The target is the ribosome hibernation promoting factor from Gammaproteobacteria.

Target sequence: MQITITDDGIKVTDALKQYILDKFKRLERITHKTTTIHITLSLENLDQVAKALVHTHGTEFYASAENESLYPAIDTLIDRIEQQINKHKQKIKEKRHDRSEKYGPEESKEL

Starting nanobody, numbered sequentially along the chain: DVQLQASGGGSVQAGGSLRLSCVASQNVSDLDSVGWYRQVPGSQRERVALIFGTKIRYAGSVEGRFTISRDNAKNSIYLQMNNLKPEDSAVYYCRADYGGTYWGQGTQVTVSS

Backbone model:
């Protein structure tokens, strides 16, 4: 899993970088090892903004979060990304279940 | 931990000026971001000014009148407040982010008509 952090002229300290890396490490359990994560940090007026673009399994997940501090913004950001990934995995599981029901026992509706 | 000590508050007539200072226990150049907030009793703290890297931002109500700065040699963050108005009266707090959020104690600014 590869994490890249980009900023627009704000300061990314070692403390901030480590916080991001530690929080996003929990995605390893629900993504592939070839997953790439691009994080963008910026200011929008007085709001501190964090955005994430996650590429895994040919699928792209995007979220944004903002706060008066980047630390709670990053907390919200990882939660949103994790929720999107889990929701997508649940949809795939449901589609496989539906296909199994369609192609199960011989269709008997009519005919 | 980051320790912050704010000072420079006082009483001034409308149109006057004050300069607030905040001394940090770490080099101010090592902090993620630094800023000033203010609070009127019974209200939430409001953001006044922020330095984050090379970016400086102000609340619209103070833009053009207030200037935030830092002095790495003195390990200090300043808020120069010009053309003060009665609505600027509040307790002013400095804040720093570094692995977390840290606050200075407040310093009272009172602007009389």
């Amino acid at each position: 899993m590869q994490i890249t952090i980009t900023d627009d002229g704000i300061k990314v300290t070692d403390a901030l970088k480590q916080y991001i890396l530690d929080k996003f490490k929990r995605l390893e359990r629900i993504t592939h090892k070839t997953t790439t994560i691009h994080i963008t940090l910026s200011l929008e007026n007085l709001d501190q903004v964090a955005k994430a673009l996650v590429h895994t399994h040919g699928t792209e997940f995007y979220a944004s979060a903002e706060n008066e501090s980047l630390y709670p913004a990053i907390d919200t950001l990882i939660d949103r990304i994790e929720q999107q990934i889990n929701k997508h995995k649940q949809k795939i599981k449901e589609k496989r279940h539906d296909r199994s029901e369609k192609y199960g026992p011989e269709e008997s509706k009519e005919l | 931990d980051v320790q912050l000590q704010a000072s420079g508050g006082g009483s001034v007539q409308a149109g006057g000026s004050l300069r607030l200072s905040c001394v940090a226990s770490q080099n101010v150049s090592d902090l993620d971001s630094v800023g000033w907030y203010r609070q009127v009793p019974g209200s939430q703290r409001e953001r006044v000014a922020l330095i984050f890297g090379t970016k400086i931002r102000y609340a619209g109500s103070v833009e053009g009148r207030f200037t935030i700065s830092r002095d790495n040699a003195k390990n200090s963050i300043y808020l120069q407040m010009n053309n003060l108005k009665p609505e600027d009266s509040a307790v002013y707090y400095c804040r720093a982010d570094y692995g977390g959020t840290y606050w200075g104690q407040g310093t009272q600014v009172t602007v009389s008509s």

Every structure and binding outcome here is a computed prediction, with no measured affinity behind it.

Problem: How does changing the binder's Phe52 to Leu affect affinity for the target?

Solution: It probably leaves it about unchanged. In CDR2, Phe52 rests against the target's Ile10, Leu43, Gln48 and Leu70. The smaller, still hydrophobic leucine keeps all but Leu70, which apparently suffices. The starting nanobody remains the best design so far.

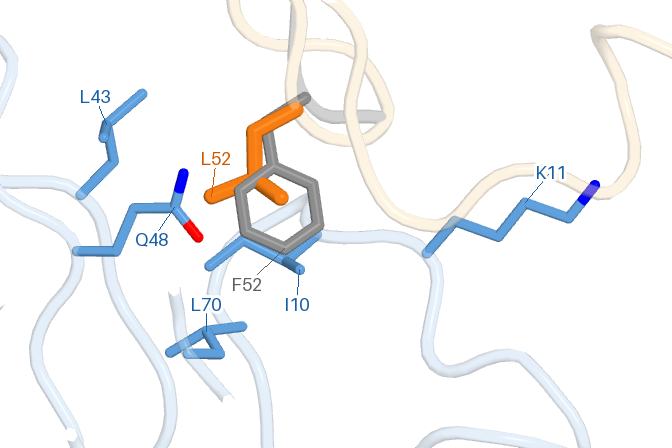
Phe52 to Leu beside Ile10, Leu43, Gln48 and Leu70, with the old side chain gray, the new one orange and target residues blue. Here and below, any dashes link polar atoms that lie close in one sampled model; the discussion ignores those that don't recur across predictions.

Problem: What would you expect from Leu50 to Val in the binder?

Solution: Expect much weaker binding. Leu50, in CDR2, lies against the target's Leu43, and with valine no reliable complex emerges. The shorter side chain may fail to reach that hydrophobic partner. Leu50 stays.

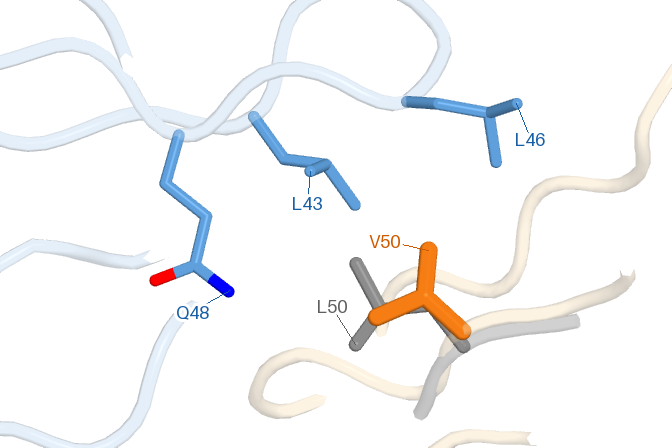
Leu50 to Val, with the target's Leu43, Leu46 and Gln48.

Problem: Is the binder improved by Phe52 to Trp together with Gly99 to Asn?

Solution: It appears not; predicted binding worsens sharply, and both are dropped. Phe52 occupied the hydrophobic patch, while the backbone of Gly99, in CDR3, hydrogen-bonded to the target's Tyr71. The variant has no dependable pose. Either larger side chain could crowd the interface.

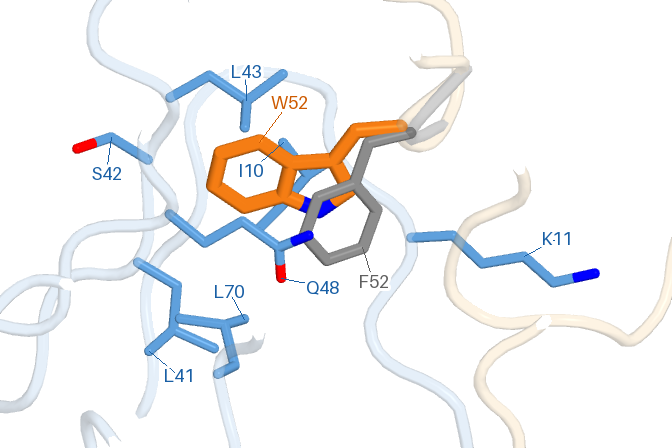
Phe52 to Trp, overlaid on the earlier design's pose, near the target's Ile10, Leu43 and Leu70.

Problem: With the binder's Asp30 to Thr and Leu31 to Arg, which way does binding move?

Solution: Steeply downward, by prediction. Both original CDR1 residues only graze the target's Lys11 and Thr13. Thr30 has no lasting contact, and Arg31 just brushes Thr13. The binder's Ser33 gains a hydrogen bond to the target's Gln48, but its Ser29 loses one to Lys11, and CDR2 packing thins. Making the loop more positive near a lysine may unsettle it. Neither substitution is kept.

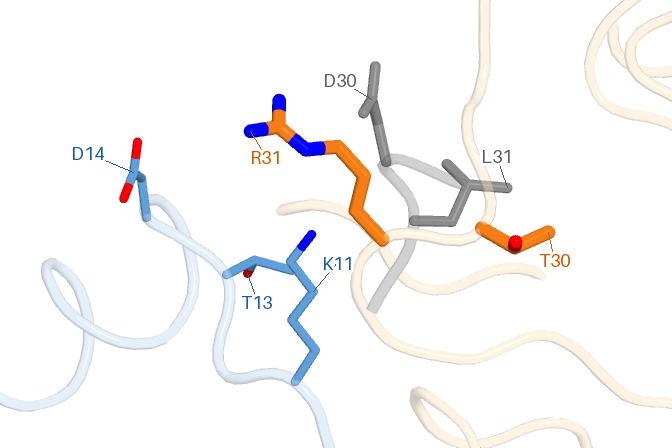
Asp30 to Thr and Leu31 to Arg, with the target's Lys11, Thr13 and Asp14.

Problem: Does pairing Asp32 to Ser with Phe52 to Tyr strengthen the binder's grip?

Solution: No, modelled binding gets far weaker. Asp32, in CDR1, hydrogen-bonds to and nestles against the target's Thr13 and Tyr71. Serine is shorter and uncharged, while tyrosine adds a hydroxyl at the hydrophobic patch. No convincing pose remains, and this trial alone cannot divide the blame. Both are discarded.

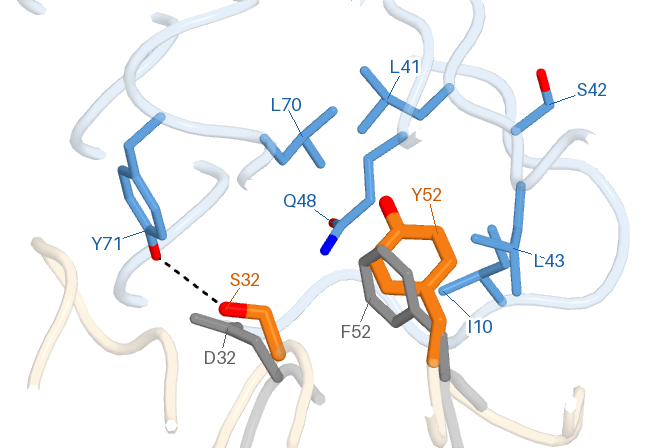
Asp32 to Ser and Phe52 to Tyr, with the target's Ile10, Leu43, Leu70 and Tyr71.

Problem: Does the binder's Gly99 to Val compromise recognition of the target?

Solution: Yes, severely, in the prediction. Valine preserves the backbone hydrogen bond to the target's Tyr71, but the binder's Arg95 loses its bond to the backbone of the target's Glu68. CDR3 may need glycine's small size or flexibility, so Gly99 stays.

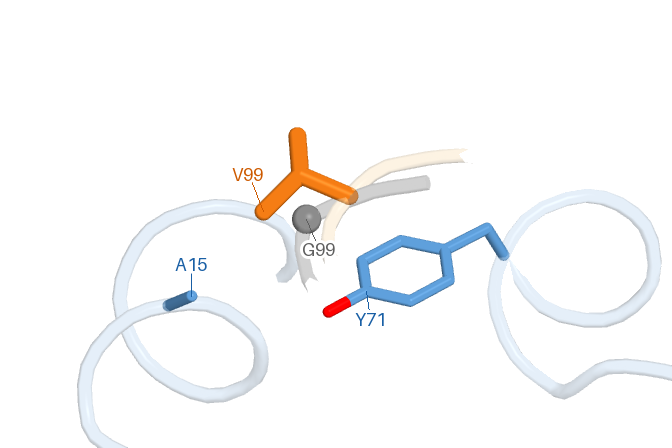
Gly99 to Val, with the target's Ala15 and Tyr71.

Problem: How do Phe52 to Ala and Arg57 to Lys in the binder change affinity?

Solution: They probably lower it. Of the ring's target partners, alanine retains only Ile10. Lys57, in CDR2, keeps arginine's contacts with the target's Leu43 and Asn45 but loses Leu46. The binder's Ser33 gains a hydrogen bond to Gln48, seemingly too little to offset the lost packing. The pair is set aside.

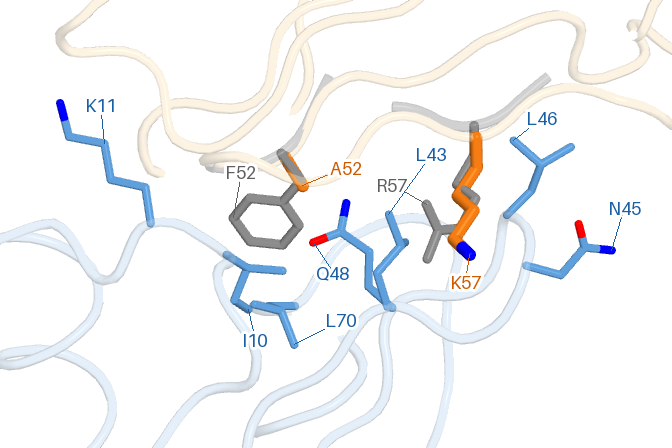
Phe52 to Ala and Arg57 to Lys, with the target's Ile10, Leu43, Asn45 and Leu46.

Problem: What would you expect if the binder's Asp97 became Arg?

Solution: Expect far weaker binding. Asp97, in CDR3, hydrogen-bonds to the target's Ser69, and with arginine the complex cannot be placed reliably. A long, positive donor is presumably a poor substitute for a short acceptor. Asp97 stays.

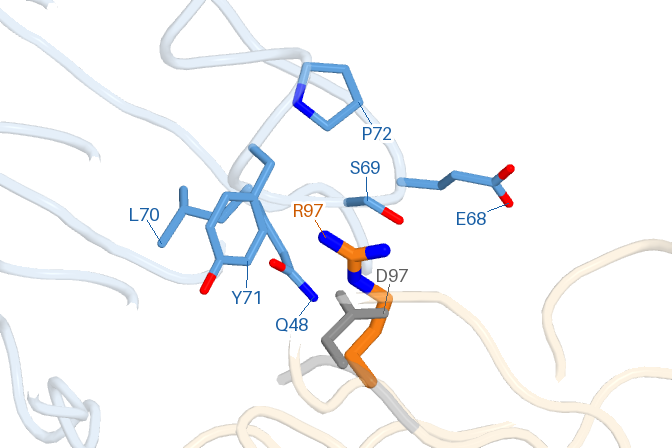
Asp97 to Arg, with the target's Glu68, Ser69 and Tyr71.

Problem: Is the binder improved by Phe52 to Tyr together with Gly100 to Lys?

Solution: It appears so; predicted binding improves. Tyr52 keeps the target's Ile10, Gln48 and Leu70 and adds Lys11, though Leu43 drops out in this model. Its hydroxyl may suit the patch's polar rim. Position 100, in CDR3, only skims the target's Tyr71 before and after. Neither substitution is isolated here, and both enter the new best design so far.

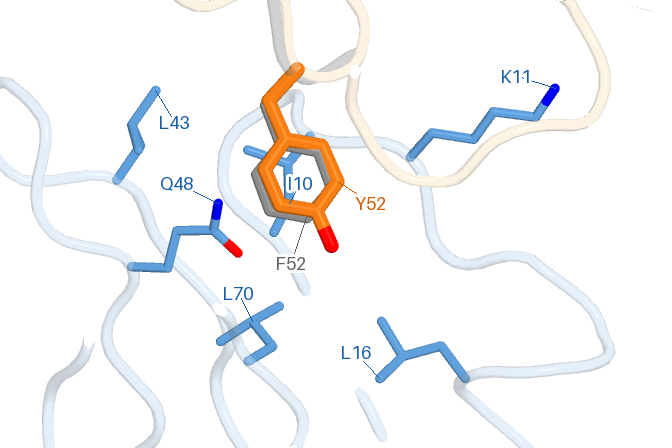
Phe52 to Tyr, with the target's Ile10, Lys11, Gln48 and Leu70.

Problem: For Asp97 to Ile in the binder, in which direction does binding change?

Solution: Computed binding deteriorates greatly. Isoleucine cannot replace aspartate's hydrogen bond to the target's Ser69, and no trustworthy pose results. Since arginine also fares badly, the site seems to want a small acceptor. Asp97 is retained.

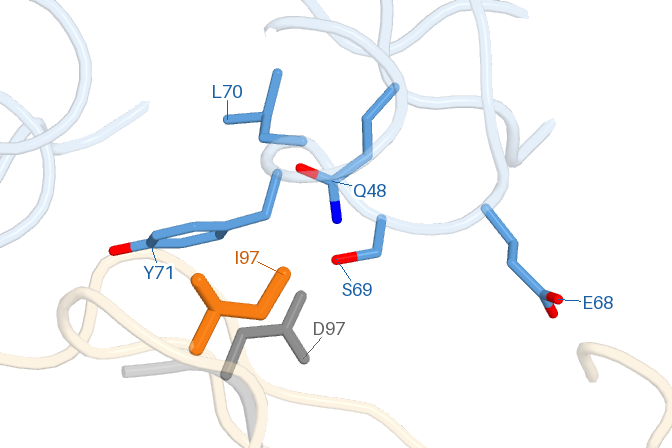
Asp97 to Ile, with the target's Glu68, Ser69 and Leu70.

Problem: Do the binder's Tyr52 to Trp and Arg57 to His strengthen binding?

Solution: No, it is predicted to be much weaker. Tyr52 covered the patch around the target's Ile10, and Arg57 lay along Leu43, Asn45 and Leu46; now the model finds no settled pose. Tryptophan may be too bulky or histidine too short. Neither carries forward.

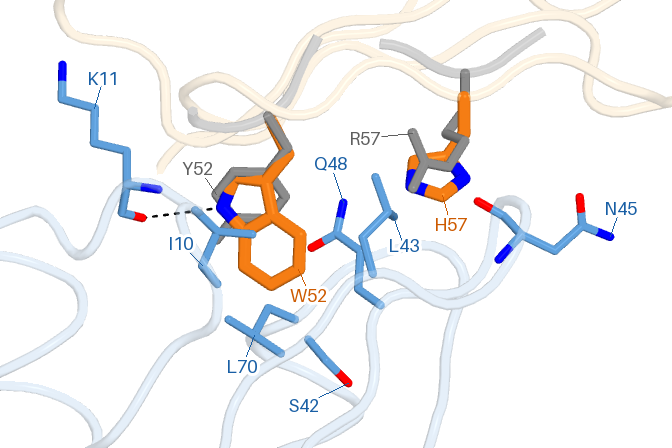
Tyr52 to Trp and Arg57 to His, with the target's Ile10, Leu43, Asn45 and Leu70.

Problem: Does Ser33 to Asn in the binder compromise recognition?

Solution: No, predicted recognition improves. Both residues, in CDR1, make only glancing contact with the target's Gln48. An amide is a plausible neighbor for glutamine, but the contacts do not explain the gain. Asn33 joins Tyr52 and Lys100 in the best design so far.

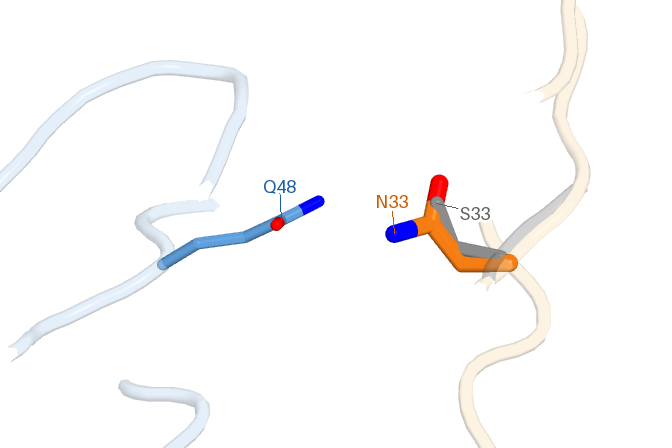
Ser33 to Asn, with the target's Gln48.

Problem: How does the binder's Leu31 to Phe change affinity?

Solution: It probably lowers it a great deal. Either side chain scarcely meets the target's Lys11 and Thr13, so the contacts offer no explanation. Leucine perhaps helps shape CDR1, and it stays.

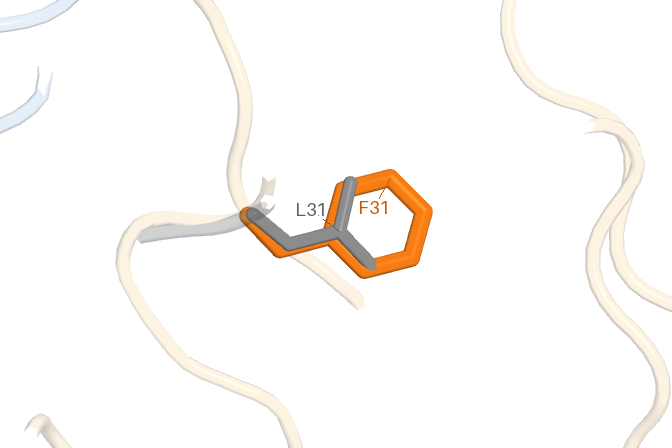
Leu31 to Phe, with no target residue near enough to draw.

Problem: What would you expect from Ala59 to Ile with Gly99 to Leu in the binder?

Solution: Expect weaker binding. Position 59, in CDR2, remains at the fringe of the target's Leu46. Leu99 gains packing against the target's Ala15 but gives up the backbone hydrogen bond to Tyr71. That may be a poor trade, although the substitutions are not separated. Both are dropped.

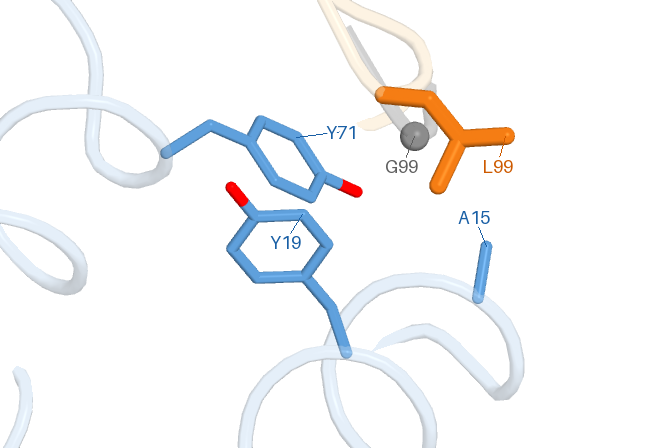
Gly99 to Leu, with the target's Ala15, Tyr19 and Tyr71.

Problem: Is the binder improved by Asn33 to Asp?

Solution: It appears not; modelled binding worsens drastically. Asn33 only brushes the target's Gln48, yet aspartate leaves no credible pose. With size nearly unchanged, the likely cause is negative charge beside the binder's own Asp32. Asn33 stays.

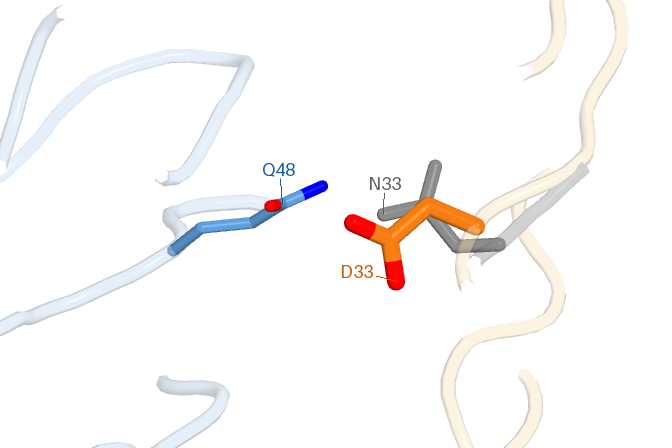
Asn33 to Asp, overlaid on the earlier design's pose, with the target's Gln48.

Problem: For the binder's Tyr52 to Leu, which way does binding go?

Solution: Far downward, by prediction. Tyrosine here touches the target's Ile10, Lys11, Leu43, Gln48 and Leu70; leucine loses Lys11 and Leu70. The binder's Ser29 and Arg95 also lose hydrogen bonds, despite new contacts from its Asn33 and Asp97. Leucine roughly matched phenylalanine in the starting design, so tyrosine's extra reach seems to matter in this one. Tyr52 stays.

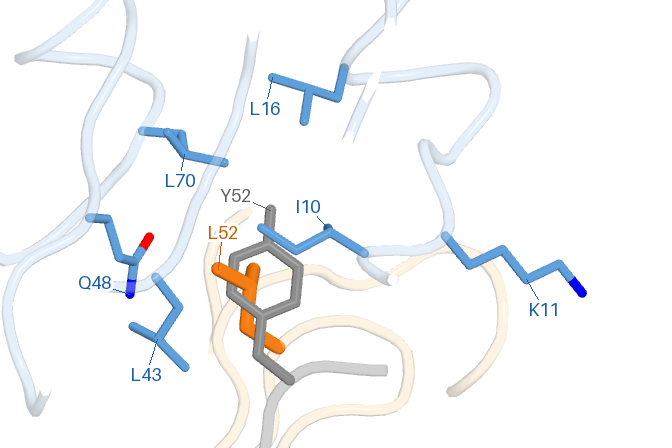
Tyr52 to Leu, with the target's Ile10, Lys11, Leu43 and Leu70.

Problem: Do Asp32 to Leu and Arg57 to Met strengthen the binder's hold?

Solution: No, predicted binding falls dramatically, and both are discarded. Leucine cannot make aspartate's hydrogen bonds to the target's Thr13 and Tyr71, and methionine removes the charge beside Asn45 and Leu46. No reliable complex forms in the model, and either substitution could be responsible.

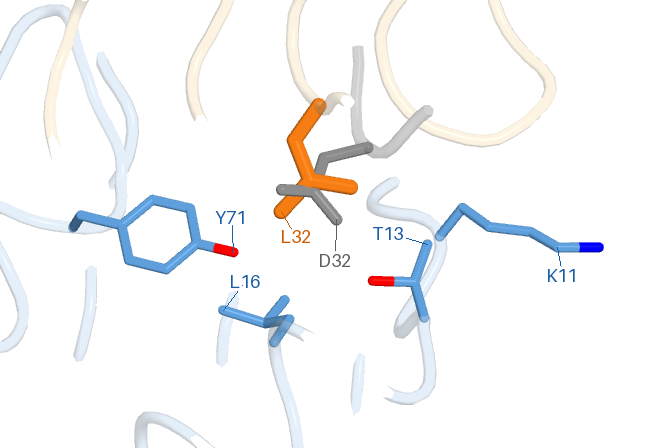
Asp32 to Leu, with the target's Lys11, Thr13 and Tyr71.

The best design overall carries Ser33 to Asn, Phe52 to Tyr and Gly100 to Lys. It is predicted to bind far better than the start, with moderate confidence in its interface.

Final sequence: DVQLQASGGGSVQAGGSLRLSCVASQNVSDLDNVGWYRQVPGSQRERVALIYGTKIRYAGSVEGRFTISRDNAKNSIYLQMNNLKPEDSAVYYCRADYGKTYWGQGTQVTVSS

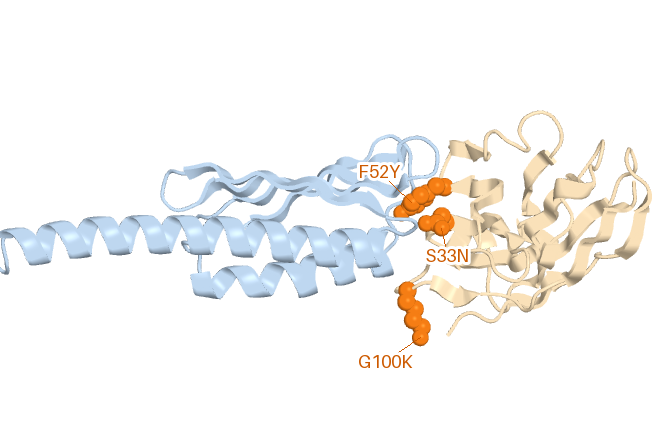
The final complex, with the target pale blue, the binder pale orange and the changed side chains as orange spheres.

The predictions favor a binder that covers the target's Ile10, Leu43 and Leu70 patch with tyrosine at 52, supported by Leu50 and Arg57. They favor short acidic side chains at 32 and 97, bonding to the target's Thr13, Tyr71 and Ser69, along with glycine at 99, leucine at 31 and neutral asparagine at 33. The binder's Tyr37, Arg45, Arg47 and Arg95 engage the target's Glu68, and its Lys55 pairs with Asp8, though none of these was varied. The predictions discourage shortening Leu50, enlarging Leu31 or Gly99, replacing Asp97 with arginine or isoleucine, and making 33 acidic. Tryptophan at 52 and replacements of Asp32 or Arg57 also look unfavorable, but were tried only in pairs.